A phenylalanine at the end of a helix stands out among the many charged side chains at this site on SpoIIID, the bacterial sporulation stage III transcriptional regulator. A 77-residue minibinder faces the site with its first and third helices. All structures are computed, and each mutation's effect on binding is a model's assessment of the interface, not a measurement.

Target sequence: MLTEEYGRERCETIAEYIIRTKDTVRGAAAEFGVSKSTVHKDITERLGKISPSLSAAVKSVLEQNKAERHLRGGEATKQKYRRMKKN

Starting binder: PPPPEAEEKALEELRRRVVPSEARLRAARAELEALENGSPREARETRLRRAFLRMRIRRLEEALRAARGGGSSSSSQ

Predicted structure:
């Protein structure tokens, strides 16, 4: 049974994942075992009700990922494995 | 490219939504370990839960680190 608390935690988790890794909707769907449409609704509908600014931030990352994907397809994904070299 | 300031604000807001709790961190780590020690079939069936637990653990660790380490300059006690 999906509760409102679980749905809120899920959309927050997906949002953080996308912002930190710069992954795509497809990548997030695969990571969390949900459909792409579920990720999209989580970001646009659920997250938008919780925090419009968070939803806008995630959407901005996804739009940047689409633009970079047209270039070489791999650069956005490479950045999610790039850690800060200041370790 | 999206402005880094907006991303930082979003991550900060997400962190503030997490109440730091060592008990919850220990429980999340134990559950994740149990799921990771399962069979390959169980690993497939628990993929969503494991990914969710990893993010919960990261959020709790970050919240606890901020709570514990934020006052190191006031060590005159």
């Amino acid at each position: 049974m999906l509760t409102e608390e679980y749905g809120r935690e899920r959309c927050e988790t997906i949002a953080e994942y996308i912002i930190r890794t710069k992954d795509t909707v497809r990548g997030a769907a695969a990571e969390f075992g949900v459909s792409k449409s579920t990720v999209h609704k989580d970001i646009t509908e659920r997250l938008g009700k919780i925090s419009p600014s968070l939803s806008a931030a995630v959407k901005s990352v996804l739009e940047q990922n689409k633009a970079e994907r047209h270039l070489r397809g791999g650069e956005a994904t490479k950045q999610k494995y790039r850690r800060m070299k200041k370790n | 490219p999206p402005p880094p300031e907006a991303e930082e604000k979003a991550l900060e807001e997400l962190r503030r939504r997490v109440v730091p709790s060592e008990a919850r961190l220990r429980a999340a780590r134990a559950e994740l370990e149990a799921l990771e020690n399962g069979s390959p079939r169980e690993a497939r069936e628990t993929r969503l839960r494991r990914a969710f637990l990893r993010m919960r653990i990261r959020r709790l660790e970050e919240a606890l680190r901020a709570a514990r380490g934020g006052g190191s300059s006031s060590s005159s006690q």

That phenylalanine is target F32, and it lies against binder helix 3. Every mutation below is in the binder.

## Mutant 1: E62->D

E62, in helix 3, forms a salt bridge with target R20 but sits near the like charge of target E16. Shortening it to aspartate is expected to enhance affinity over the starting design. Both relationships persist, and binder L48 gains contact with target G33, so the local contacts do not explain the benefit. D62 is carried forward.

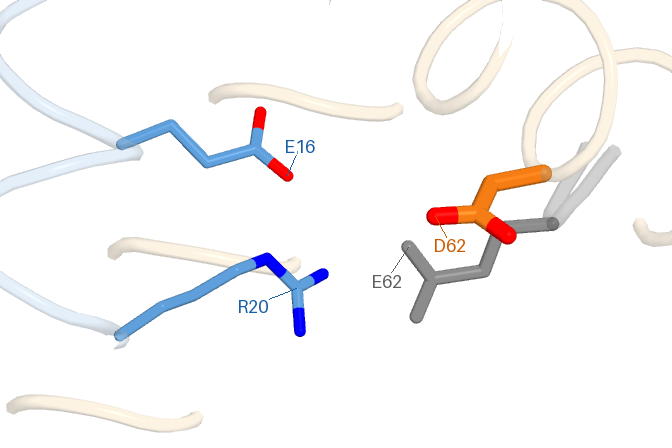
E62->D beside target E16 and R20, with the old side chain gray, the new one orange and target residues blue. In every panel, a dashed line is a polar contact in that particular model; the text goes by what most predictions agree on, which may be fewer bonds.

## Mutant 2: E13->S

In helix 1, E13 hydrogen-bonds to target S51 and S53 and rests against target L54. Serine is predicted to be severely damaging relative to the best design so far. The complex can no longer be modelled with confidence. Serine is probably too short to reach the same partners, and E13 stays.

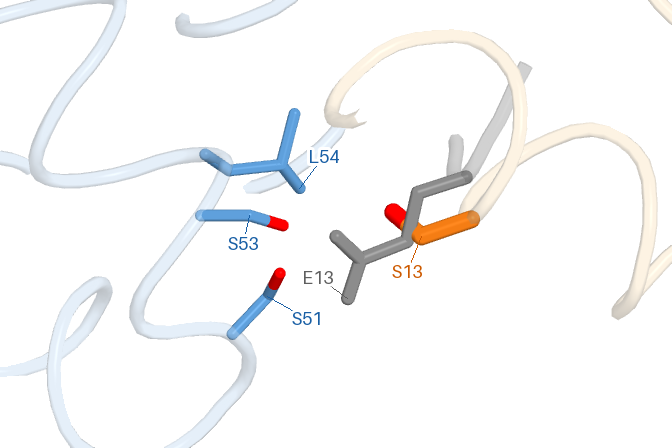
E13->S with target S51, S53 and L54.

## Mutant 3: M55->E

M55, in helix 3, lies across target T13, E16, Y17 and F32. Glutamate here is expected to reduce affinity. It keeps target T13 and F32 and pairs with target R20, but loses the other partners. The salt bridge probably cannot repay the cost of placing a charge in a partly nonpolar patch beside target E16.

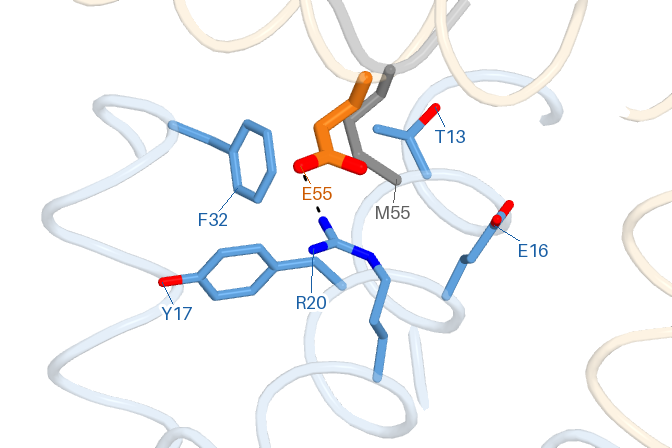
M55->E among target T13, E16, Y17, R20 and F32.

## Mutant 4: F52->L

The ring of F52, also in helix 3, meets target E9, R10 and T13. Leucine is predicted to be damaging. It exchanges target E9 for Y6, while binder M55 loses target F32. A smaller, branched side chain may support this region less well than a broad ring.

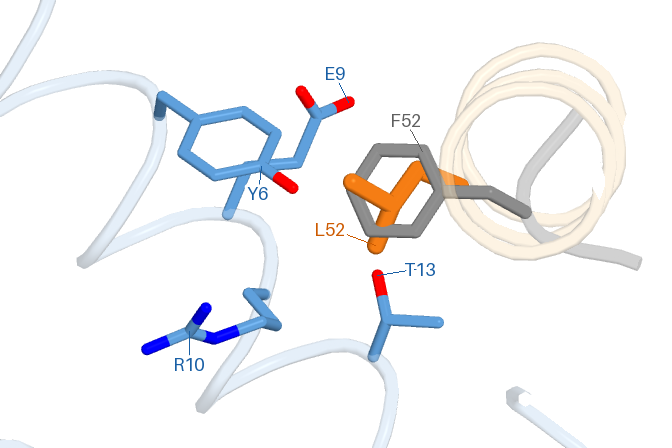
F52->L with target Y6, E9, R10 and T13.

## Mutant 5: L48->Q

One helical turn earlier, L48 touches target F32 and G33. Glutamine is expected to enhance affinity greatly. It keeps both partners, while binder F52 gains target F32, and binder P1 and P2 gain target Q64 and S60, respectively. A neutral amide may suit this helix end, where backbone polar groups tend to be exposed, although no new hydrogen bond appears. Q48 joins D62 in the best design so far.

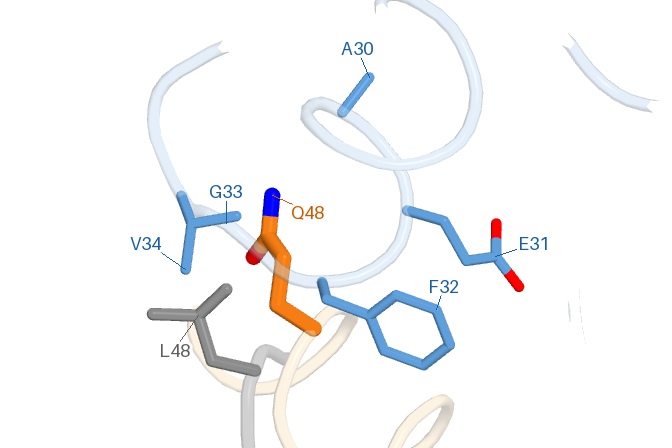
L48->Q beside the target stretch from A30 to V34.

## Mutant 6: F52->S

Binder F52 now contacts target F32 as well as E9, R10 and T13. Replacing it with serine is predicted to be highly damaging. No reliable binding arrangement emerges, plausibly because a small polar group replaces almost none of the ring's packing surface.

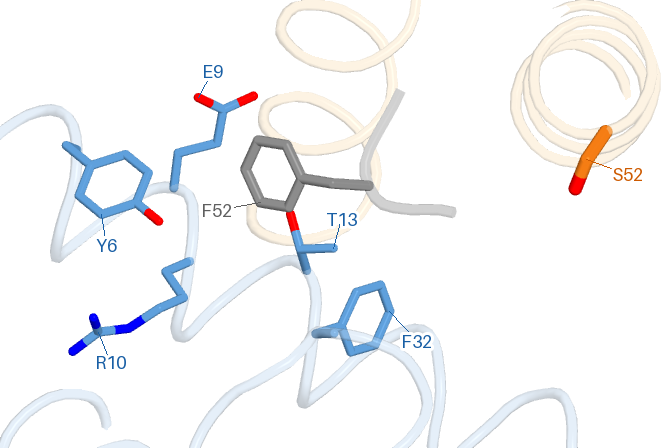
F52->S, overlaid on the earlier design's pose, with target Y6, E9, R10, T13 and F32.

## Mutant 7: P1->D

P1, in the binder's N-terminal loop, leans on target Q64. Aspartate is predicted to be tolerated, with essentially no change. It has no lasting target partner, which suggests that this terminal contact contributes little. The best design so far keeps proline.

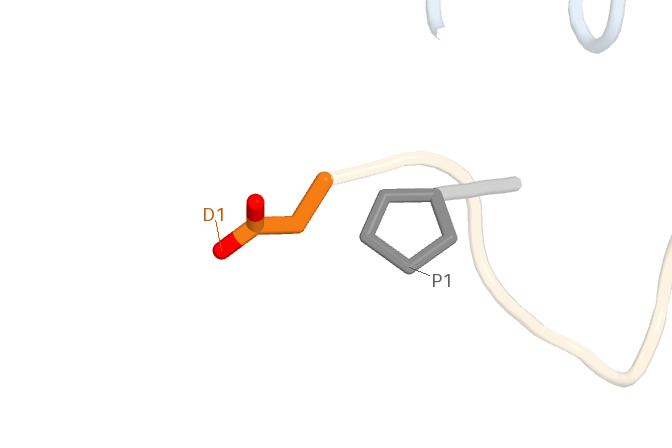
P1->D, with the old binder overlaid on the new pose and no target residue near enough to draw.

## Mutant 8: R47->I

R47, in helix 3, only grazes target A30. A reduction in affinity is expected with isoleucine. The new side chain brushes target E31, and binder P1 loses target Q64. These marginal changes do not explain the outcome.

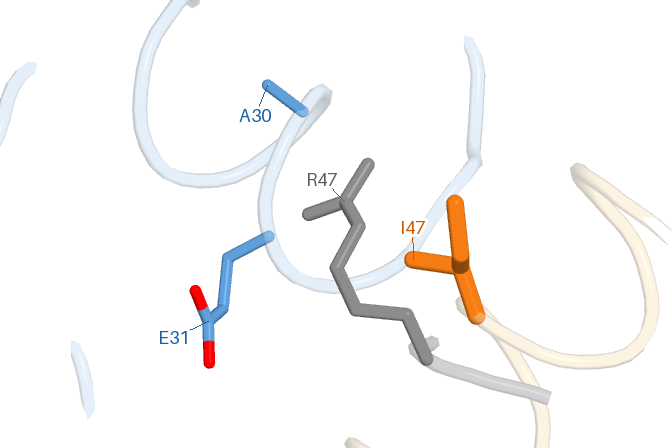
R47->I near target A30 and E31.

## Mutant 9: L14->H

L14, in helix 1, nestles among target E12, A15, E16 and L54. Histidine is expected to reduce affinity sharply. The binder's placement becomes uncertain. A rigid, polar ring probably fits poorly against small aliphatic groups and the carbon stems of glutamates.

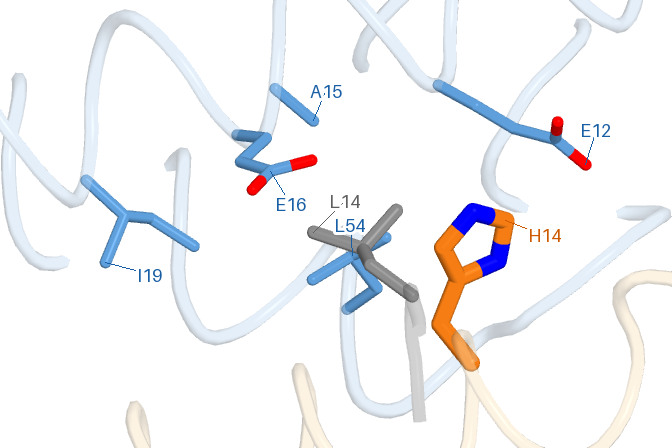
L14->H with target E12, A15, E16, I19 and L54.

## Mutant 10: T46->Y

T46, in helix 3, makes no consistent contact with the target. Tyrosine is predicted to be damaging. It finds no partner either, yet binder P1 and P2 lose target Q64, and binder M55 loses target F32. The effect may be indirect, but its cause is unclear.

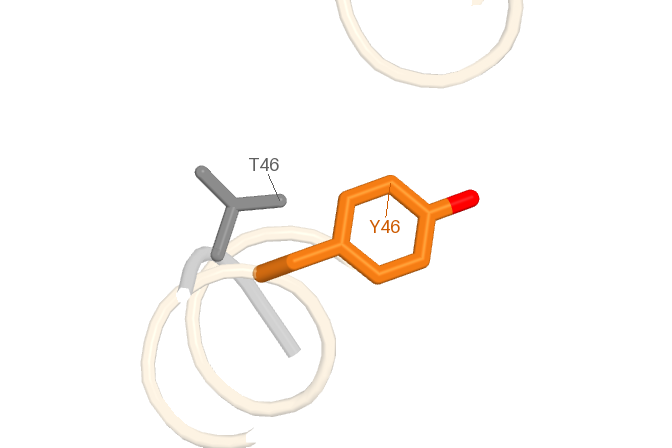
T46->Y, with no target residue close enough to show.

## Mutant 11: E7->M

E7, in helix 1, touches target I19 and forms a salt bridge with target K22. Methionine is expected to leave affinity about unchanged. It gives up the bridge and lies against target I19, A57 and V61, so added nonpolar packing may offset the lost charge pair. E7 is retained.

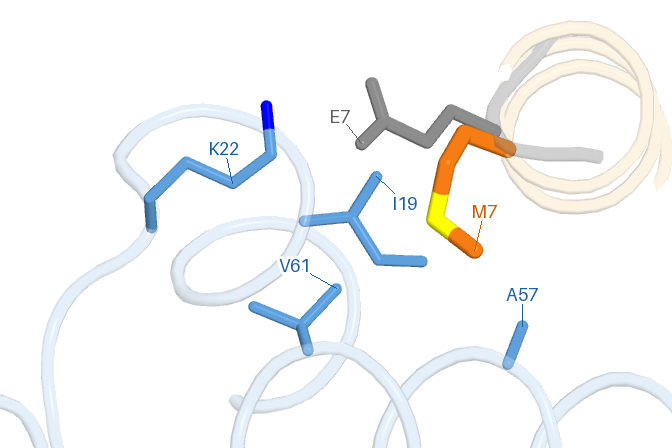
E7->M with target I19, K22, A57 and V61.

## Mutant 12: L11->V

L11, a turn further along helix 1, spans target E16, I19 and R20. Valine is predicted to be strongly damaging. Of those partners only I19 remains, and binder E13 loses its hydrogen bond to target S53. Nonpolar character alone seems insufficient without leucine's reach.

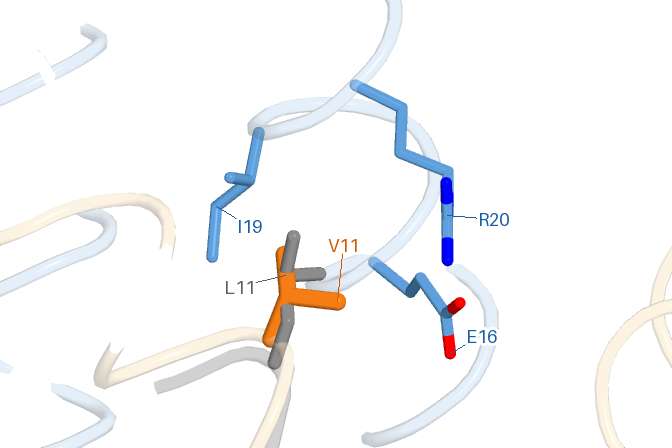
L11->V facing target E16, I19 and R20.

## Mutant 13: A51->D

The methyl group of A51, in helix 3, sits against target E31 and F32. Aspartate is expected to reduce affinity substantially. It only skims target F32 and G33, and binder E13 loses its hydrogen bond to target S51, although binder R56 gains packing against target E9. Extra bulk and negative charge near target E31 probably disturb the fit.

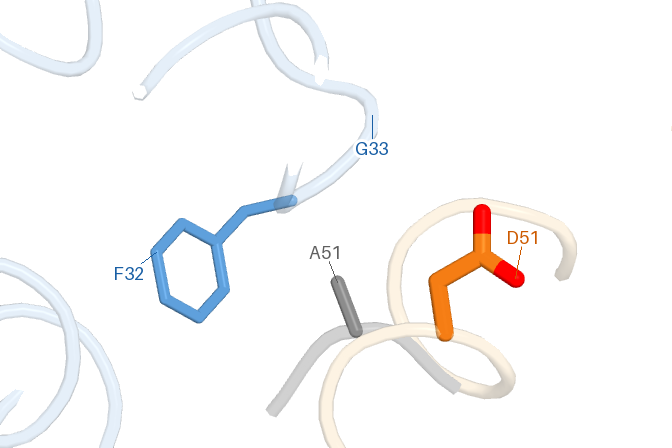
A51->D, with the old binder overlaid on the new pose, beside target F32 and G33.

## Mutant 14: Q48->R

Binder Q48 rests on target F32 and G33. Arginine is predicted to be damaging. It keeps both partners, but binder P1 and P2 lose target Q64 and S60, respectively. Leucine, glutamine and arginine all touch the same residues, so the preference may be for moderate size and polarity without charge.

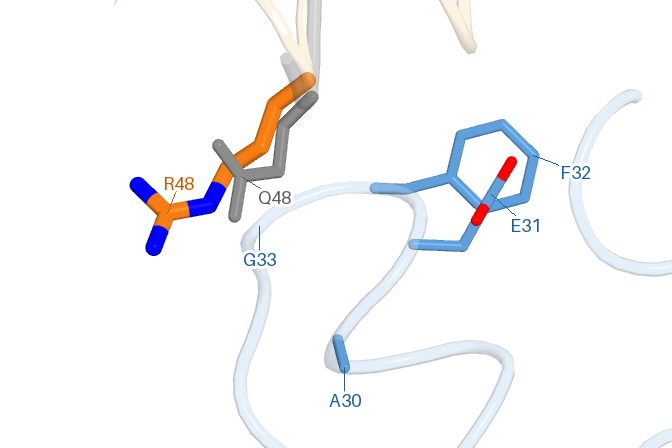
Q48->R with target A30, E31, F32 and G33.

## Mutant 15: R17->K

R17, in helix 1, contacts target E12 and I50 and hydrogen-bonds to the latter's backbone. Lysine is expected to reduce affinity. It retains target E12 but loses I50 entirely. Since the charge is preserved, arginine's reach and hydrogen-bonding geometry are the likely advantage.

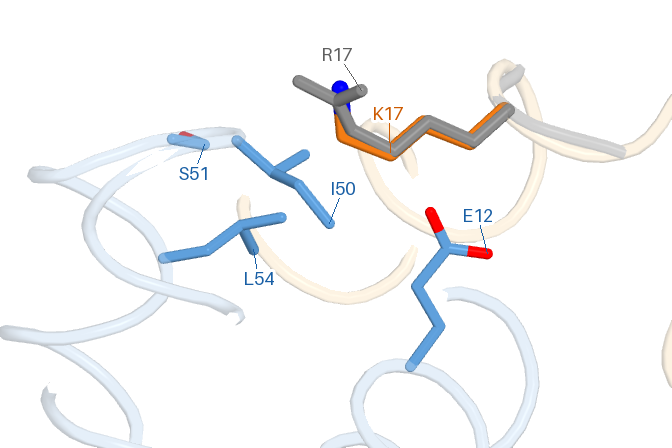
R17->K with target E12, I50, S51 and L54.

## Mutant 16: L11->D

This mutation puts aspartate in place of the leucine that covers target E16, I19 and R20. It is predicted to be very damaging, and the model gives no dependable docking arrangement. Like valine, aspartate probably lacks the reach, and it also brings a charge toward nonpolar I19 and acidic E16 of the target.

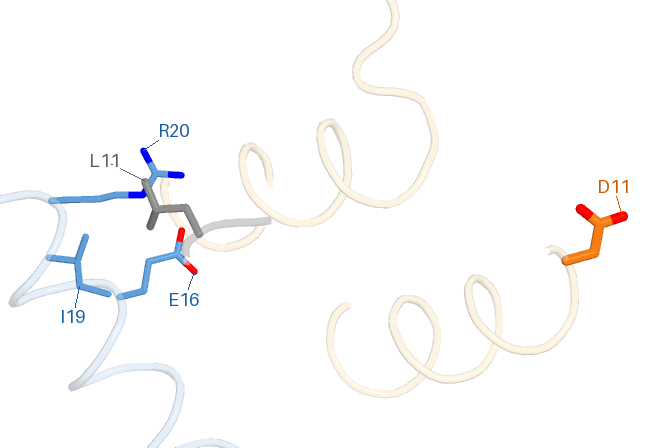
L11->D, overlaid on the earlier design's pose, with target E16, I19 and R20.

## Mutant 17: F52->V

Valine replaces the binder ring that meets target E9, R10, T13 and F32. The mutation is expected to reduce affinity. Only the contact with target F32 survives at this position. As with leucine and serine, the smaller side chain probably cannot cover the same surface.

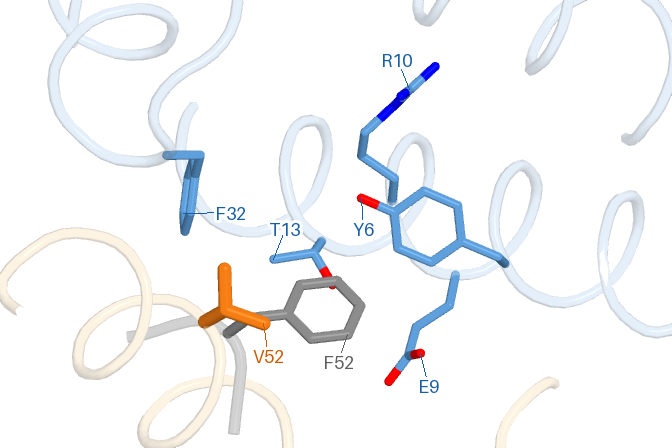
F52->V with target Y6, E9, R10, T13 and F32.

## What the target wants

The best design overall is mutant 5, which carries E62->D and L48->Q. Its interface is modelled with confidence, and its predicted binding is far better than that of the starting design.

Final binder: PPPPEAEEKALEELRRRVVPSEARLRAARAELEALENGSPREARETRQRRAFLRMRIRRLEDALRAARGGGSSSSSQ

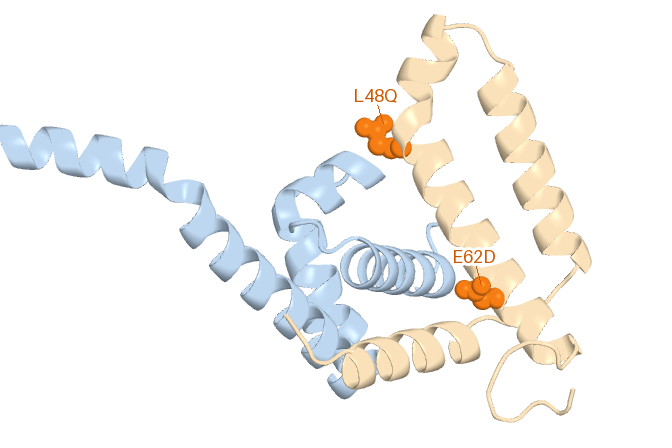
The final complex, with the target pale blue, the binder pale orange and the changed binder side chains Q48 and D62 as orange spheres.

On binder helix 1, the predictions favor leucines at 11 and 14 for packing, a glutamate at 13 that reaches target S51 and S53, and an arginine at 17 that reaches the backbone of target I50. Binder positions 1 and 7 tolerate the alternatives tried.

On helix 3, they favor a cluster around target F32: neutral, polar glutamine at 48, small alanine at 51, aromatic phenylalanine at 52 and flexible, nonpolar methionine at 55. Aspartate is preferred to glutamate at 62, opposite target R20. Binder R56 and R59 pair with target glutamates, but their contributions are untested.

The predictions argue against shortening binder residues 11, 13, 17 or 52, placing acids at 11, 51 or 55, and using histidine at 14 or arginine at 48. They also favor keeping binder T46 and R47, even though these have little or no contact with the target.